Substitutions in an antibody Fv directed at a PilZ domain-containing protein

The surface covered by the binder was a patch of β-strands and adjoining loops on a PilZ domain-containing protein from Acidobacteriota, where aliphatic side chains lay among acidic ones. All structures and binding changes described here were predicted by computation, and none was confirmed by measurement.

Target sequence: MTMQSPANTRRWPRYPVNLPVSILLCDGPKEKHVSGLGIEISEGGMSLYAGIPLQPGDLTEIEFSQPHHARITAVVRNRTGYWFGLEFISRLLS

Starting design: VH: QVQLVQSGAELKKPGSSVKVSCKASGYTFTDHSMNWVKQAPGQGLEWIGRIDPEDGDTHYNQDFKDKATLTVDKSTNTAYMELSSLRSEDTAVYYCARGLIRYLGDWGQGTLVTVSS VL: DIQMTQSPSTLSASVGDRVTITCKASENISYFLSWYQQKPGKAPKLLIYGASLLETGVPSRFSGSGSGTDFTLTISSLQPDDFATYYCGQKSKGPFTFGQGTKVEVK

The predicted pose of the binder on its target:
Amino acid sequence: MTMQSPANTRRWPRYPVNLPVSILLCDGPKEKHVSGLGIEISEGGMSLYAGIPLQPGDLTEIEFSQPHHARITAVVRNRTGYWFGLEFISRLLS
Amino acid sequence: QVQLVQSGAELKKPGSSVKVSCKASGYTFTDHSMNWVKQAPGQGLEWIGRIDPEDGDTHYNQDFKDKATLTVDKSTNTAYMELSSLRSEDTAVYYCARGLIRYLGDWGQGTLVTVSS
Amino acid sequence: DIQMTQSPSTLSASVGDRVTITCKASENISYFLSWYQQKPGKAPKLLIYGASLLETGVPSRFSGSGSGTDFTLTISSLQPDDFATYYCGQKSKGPFTFGQGTKVEVK
């Protein structure tokens, strides 16, 4: 019944952002990307707005260039309309 | 519920052709590539190629570009693979599989094509 | 083309055993590794995608790990339903390629 260490119950700090992102949508060797807007980011995930047909459980890649270029693999965990909550497979910040 | 239902087994002579169908249901057909995979008797899996149903764009494994032709019929949610100039080494079970980002999800039941003199 | 090498080719095991199958890619494929199960006369079935993500309906005794070039499929306690052939597959770049398969058979 005892909770584990604080690390087991903590989420990484989340930061408000206004971050243009590119979201991978197609499954072929030529990548198809759709623009979206990241609004919150942490080491473990991101929330964003986009007009994309992804569903919870789907794997995608998010690309952004500011402040530095990053390309991160993520899984969709939540969706409400055009809002998406993503969990990174690898951490963004070490 | 996603389903991919393939056409039945085929017995063909060398030099002929065959067209295998794969009817999709339970998802938006044009949102996902359709992939084809060969499995020769007692062997592993070999990717043949994929087709994007939205625009018919194809990408083939180089080993199959002169063997296989992939098409779709959006009005019936059906993908097709045609194998030409059949030879004995084309004897295999052929699968269709729904593409997702970076993996294959649902698979059809397979179609046995036997090429025999 | 990216070559995928599985080990072992054949594995004899008993119900209850912990089973480990490895897959090596000839170059970095990030997390773009999937695992498939195939029983005789049946189509392959997706188990794991994104190296470690469990497909819906797959029993929790299956798990995947790894990134880059080295990947592992683990069955924590083998069940009778798990005797099958297992394939890894990658869709990072170039043609989709599969490992040669690992047959898990009754000891």

Binder residues carry H: for the heavy chain or L: for the light chain and are numbered sequentially along each, without an antibody numbering scheme. Residues with no prefix belong to the target. Each step was compared with the working design, the best found up to then.

1. Binding with L:Tyr49His was predicted to worsen greatly. This framework tyrosine, just before CDR-L2, had hydrogen-bonded to the backbone of Gly57. Histidine is shorter and may have been unable to reach, although the variant could not be placed on the target reliably enough to tell. The tyrosine stayed.

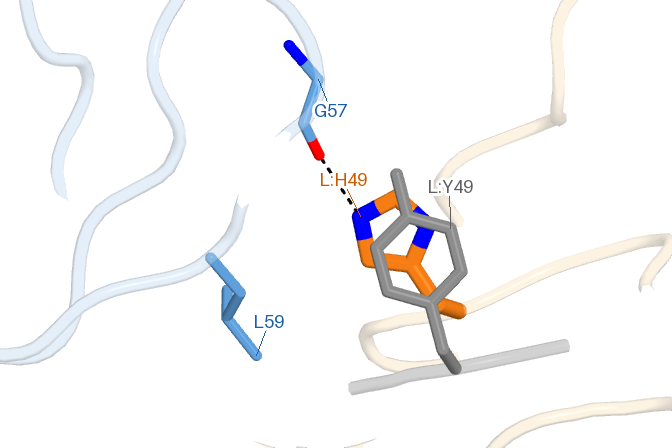
L:Tyr49His near Gly57 and Leu59, with the old side chain in gray, the new one in orange and target residues in blue. The close-ups each come from a single predicted structure, whose polar contacts are dashed; the discussion ignores those that don't recur across predictions.

2. With L:Leu53Ile installed, the Fv was predicted to be an inferior binder, and the substitution was dropped. The CDR-L2 leucine had rested against Val75 and Ile89, while the variant gave no dependable binding geometry. Isoleucine is just as hydrophobic but branches closer to the backbone, which suggests that shape mattered on this patch.

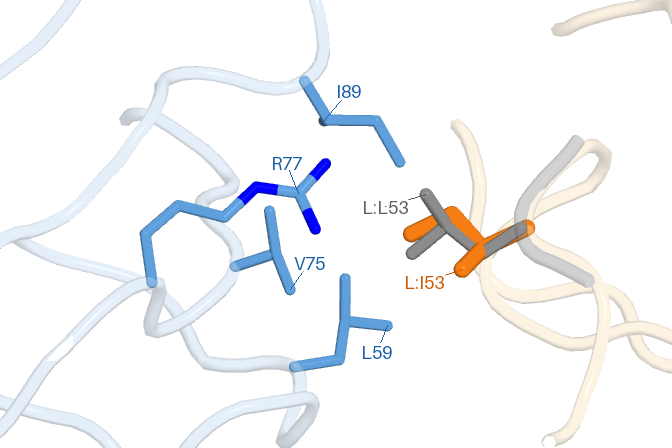
L:Leu53Ile with Leu59, Val75, Arg77 and Ile89.

3. The modelled grip of the L:Phe32Glu variant loosened sharply. The CDR-L1 phenylalanine had lain across Glu61 and Thr73, and the position of the Fv became uncertain without it. The substitution probably cost twice, removing a broad packing surface and bringing a negative charge toward Glu61. The phenylalanine was kept.

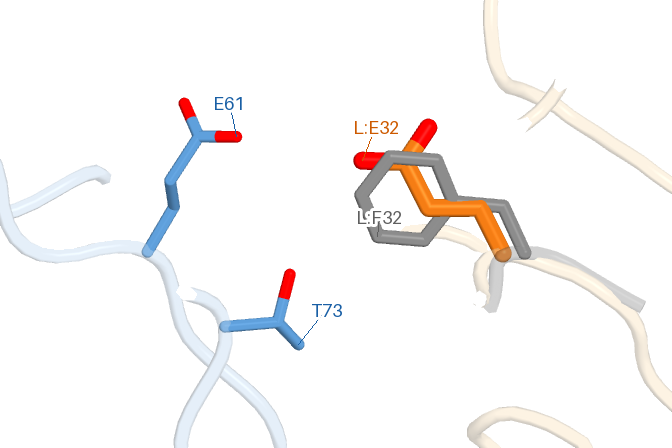
L:Phe32Glu with Glu61 and Thr73.

4. With H:His32Tyr + H:Leu100Gln, the predicted interaction was reinforced, and the pair entered the working design. In CDR-H1, the histidine had made no consistent contact, whereas the tyrosine packed against Gln55. In CDR-H3, the leucine had only grazed Asp27, whereas the glutamine lay against Gly57 and hydrogen-bonded to the Pro56 backbone, as suits an amide beside an exposed loop. The Fv also shifted. H:Asp31 reached Gln55, and H:Ile101 traded Leu24 and Thr60 for packing and a backbone hydrogen bond with Asp58, while H:Arg50 left Gly28. Neither substitution was tried alone, so the credit could not be divided.

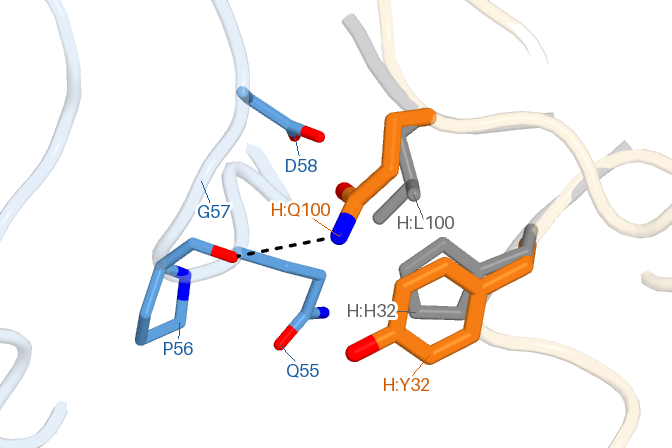
H:His32Tyr + H:Leu100Gln with Gln55, Pro56, Gly57 and Asp58, the old binder superposed on the new pose.

5. Computed binding with L:Ser92Tyr worsened. The CDR-L3 serine had lightly brushed Asp27, and the tyrosine found no stable partner. The Fv moved, gaining contacts that included a salt bridge from H:Asp55 to Lys32, but losing both Gln55 contacts and the hydrogen bond to Pro56. The ring apparently could not be accommodated in the existing arrangement, and the working design stood.

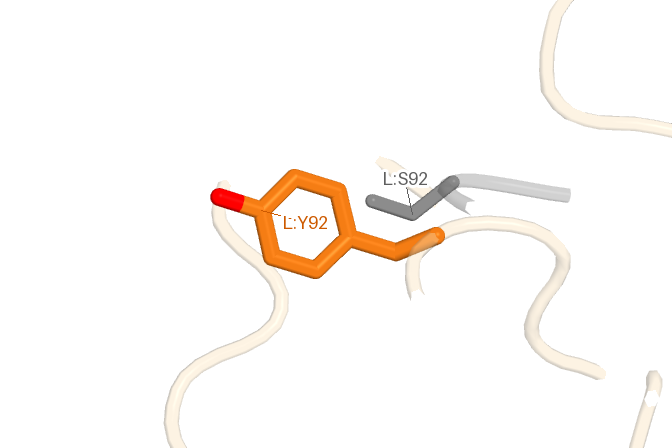
L:Ser92Tyr, with no target residue close enough to be drawn.

6. With L:Tyr31Val in place, the Fv was expected to be a far inferior binder. The CDR-L1 tyrosine had spanned Thr73, Ile89 and Ser90, but the small valine reached only Ile89. The Fv again slid out of its Gln55 and Pro56 contacts. New salt bridges to Lys32 and Glu61 evidently did not make up for the lost packing, and the tyrosine was retained.

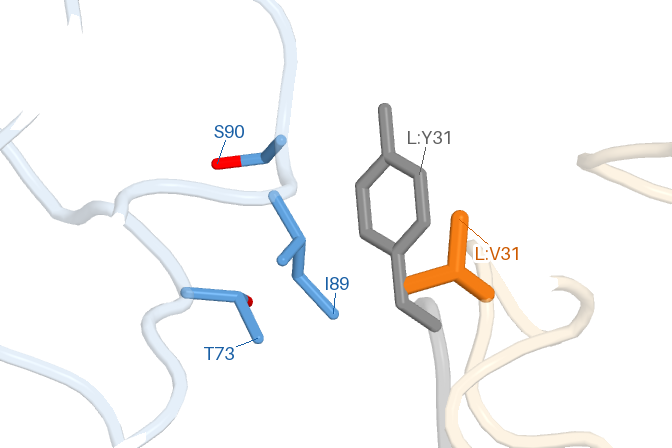
L:Tyr31Val with Thr73, Ile89 and Ser90.

7. The predicted grip of the H:Arg102Gly variant tightened, and it became the working design. The CDR-H3 arginine had formed a salt bridge with Asp27 and packed on Leu59, whereas glycine scarcely met Leu59. The gains came from other residues: H:Arg50 and H:Ile101 settled against Asp27, and L:Lys91 hydrogen-bonded to the Cys26 backbone. Removing the long side chain plausibly gave them room to approach this loop, which was worth more than the salt bridge.

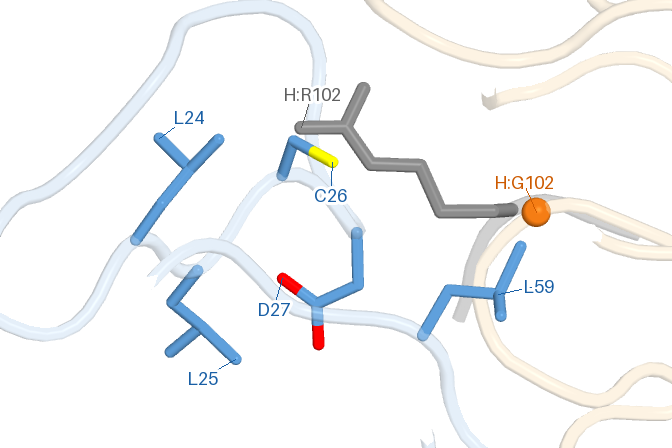
H:Arg102Gly with Leu24, Leu25, Cys26, Asp27 and Leu59.

8. Under H:Asp31His + H:Gly102Ser, the modelled interaction was essentially undisturbed. Histidine packed on Gln55 as the aspartate had, serine made fuller contact with Leu59 than glycine, and L:Gly94 gained a backbone hydrogen bond with Pro29. The result was consistent with H:102 accepting another small residue, though opposing effects of the two substitutions could not be excluded. The pair was not carried forward.

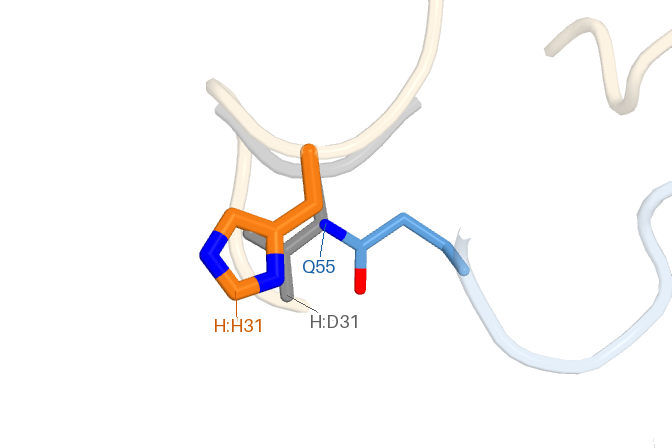
H:Asp31His with Gln55.

9. Binding with H:Tyr103Ala + L:Tyr31Met was predicted to worsen severely, and both tyrosines stayed. H:Tyr103, in CDR-H3, had covered Gly57 and Leu59 and hydrogen-bonded to the Gly57 backbone, while L:Tyr31 had packed on Thr73 and Ile89. No trustworthy complex emerged for the variant. Alanine lacks the reach of tyrosine and methionine lacks its flat face, so either loss could have been responsible.

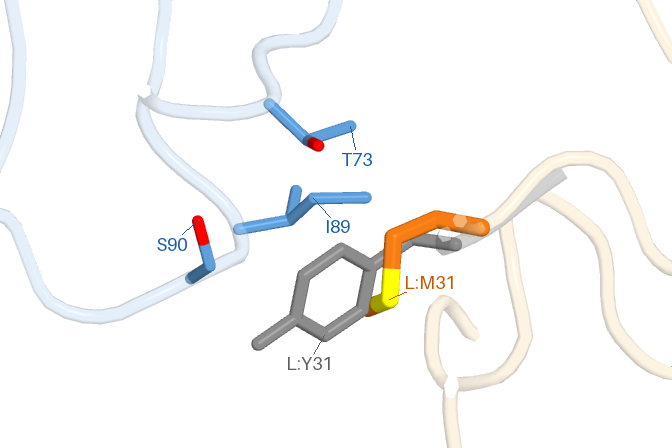
L:Tyr31Met with Thr73, Ile89 and Ser90.

10. With H:Gln100Asn installed, the Fv was predicted to be a roughly equivalent binder. The shorter amide kept the packing on Gly57 and hydrogen-bonded to Asp58 and to the Pro56 backbone, the latter a bond that glutamine made in some models too. Either amide seemed to suit this loop, and glutamine remained.

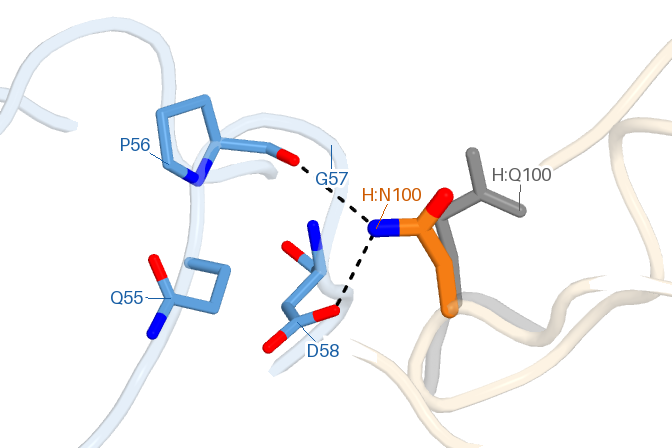
H:Gln100Asn with Gln55, Pro56, Gly57 and Asp58.

11. When L:Ser92Tyr was tried again, the computed grip tightened, and the substitution was adopted. The serine had only skimmed Cys26, but the tyrosine now packed against Leu24 and Glu61 and hydrogen-bonded to Glu61, a good use of a ring with a polar tip. The only sequence difference from step 5 was H:Arg102Gly. Losing the arginine had presumably opened space, or adjusted the approach of the Fv, so that the ring could fit.

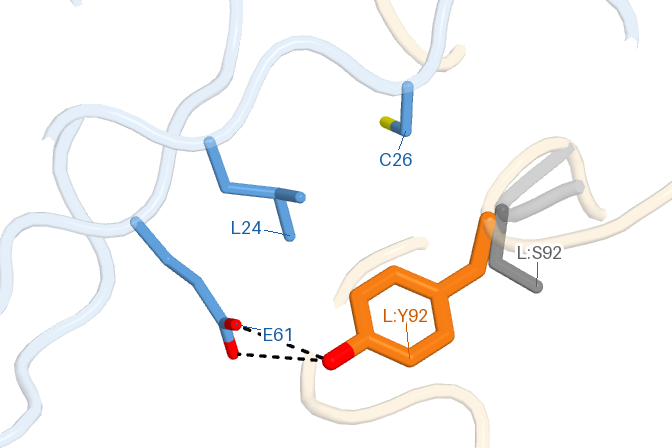
L:Ser92Tyr with Leu24, Cys26 and Glu61.

12. L:Ser52Ile left the predicted interaction about as it was. In CDR-L2, isoleucine packed on Ile89, which the serine had hardly reached, but L:Tyr31 lost its contact with Ser90. The gain and the loss may have cancelled, and the serine was kept.

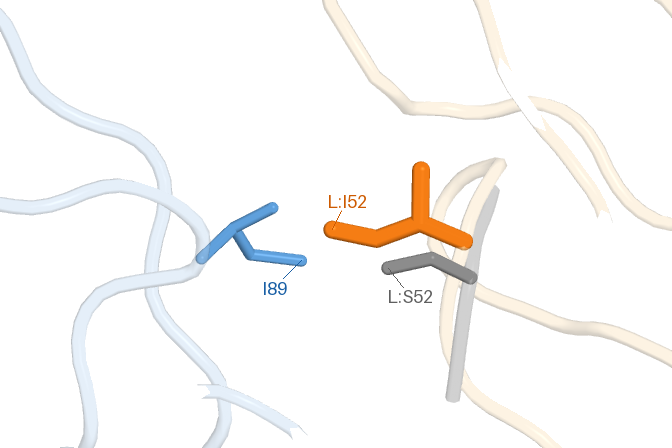
L:Ser52Ile with Ile89.

13. Modelled binding with L:Gly50Lys worsened drastically. This CDR-L2 glycine had sat just within reach of Leu59 and Ile89, and the variant had no well-defined position on the target. A long, charged side chain probably had neither room nor a suitable partner between those hydrophobic residues. The working design kept its glycine.

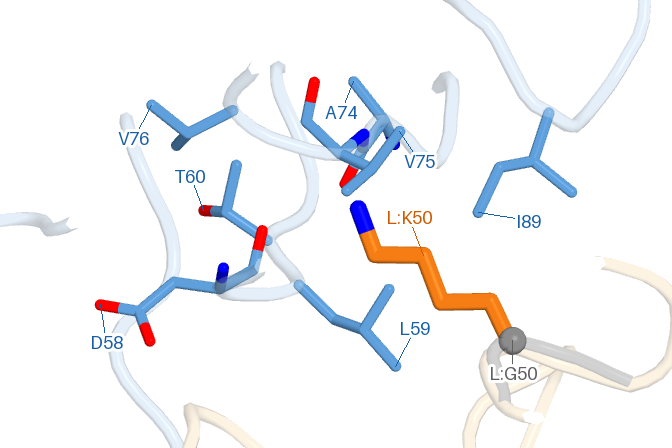
L:Gly50Lys superposed on the earlier design's pose, with nearby residues including Leu59, Val75 and Ile89.

14. With H:Gly105Ser installed, the Fv was expected to bind about equally well. Neither residue at this CDR-H3 position made lasting contact with the target. L:Lys91 lost its packing on Asp27, at no evident cost, and the substitution was left out.

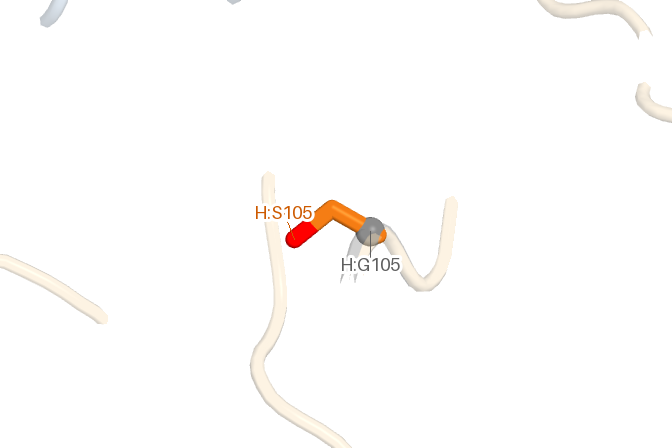
H:Gly105Ser, with no target residue near enough to be shown.

15. The predicted grip of the H:Tyr103Thr + L:Ser30Lys variant loosened greatly, and it was set aside. Threonine gave up the tyrosine's packing and hydrogen bond at Gly57 and barely reached Leu59. In CDR-L1, the serine had hydrogen-bonded to Glu61 and Thr73, whereas the lysine formed a salt bridge with Glu61 but came close to the like charge of Arg71. L:Tyr92 also lost its hold on Glu61, although H:Ile101 gained a contact with Cys26. Both substitutions had plausible costs, and these could not be separated.

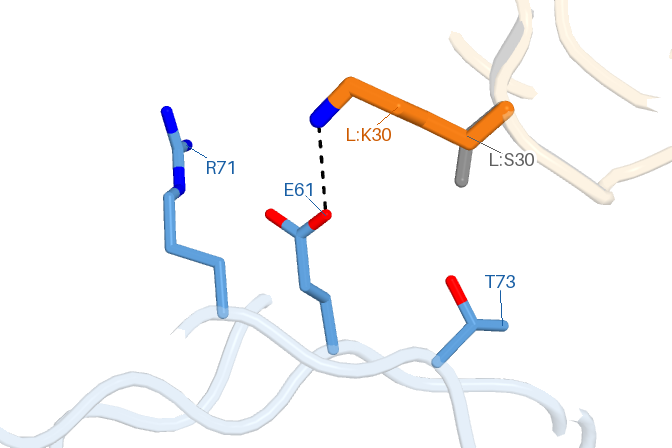
L:Ser30Lys with Glu61, Arg71 and Thr73.

The best design overall was the one reached at step 11, carrying H:His32Tyr + H:Leu100Gln + H:Arg102Gly + L:Ser92Tyr. It was predicted to bind far better than the starting design, and its interface was modelled with confidence.

Final design: VH: QVQLVQSGAELKKPGSSVKVSCKASGYTFTDYSMNWVKQAPGQGLEWIGRIDPEDGDTHYNQDFKDKATLTVDKSTNTAYMELSSLRSEDTAVYYCARGQIGYLGDWGQGTLVTVSS VL: DIQMTQSPSTLSASVGDRVTITCKASENISYFLSWYQQKPGKAPKLLIYGASLLETGVPSRFSGSGSGTDFTLTISSLQPDDFATYYCGQKYKGPFTFGQGTKVEVK

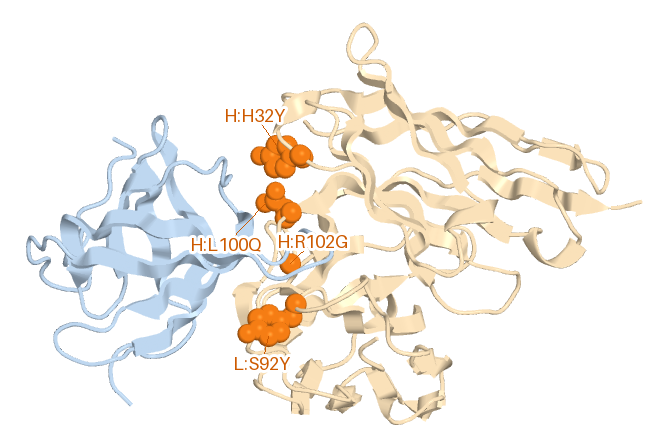
The whole final complex, with the target in pale blue, the binder in pale orange and the side chains that differ from the start as orange spheres.

For this target, the predictions favored broad, well-fitted side chains over the strands: L:Tyr31 on Thr73, Ile89 and Ser90, L:Phe32 across Leu59, Glu61 and Thr73, and L:Leu53 on Val75 and Ile89. They also favored tyrosine at L:49, which ended up hydrogen-bonded to Arg77, and at L:92, provided H:102 had lost its arginine. Along the stretch from Gln55 to Leu59, the preferred arrangement combined H:Tyr32, an amide at H:100, backbone hydrogen bonds from H:Ile101 and the ring of H:Tyr103, although both tyrosines were only ever changed alongside another residue. H:Arg50 and L:Lys91 held the loop around Asp27, and L:Ser30 supplied hydrogen bonds to Glu61 and Thr73.

The predictions favored keeping H:102 small and L:50 a glycine. They argued against shrinking the interface aromatics, placing an acid opposite Glu61, swapping in isoleucine at L:53, or giving up close packing for the sake of a salt bridge.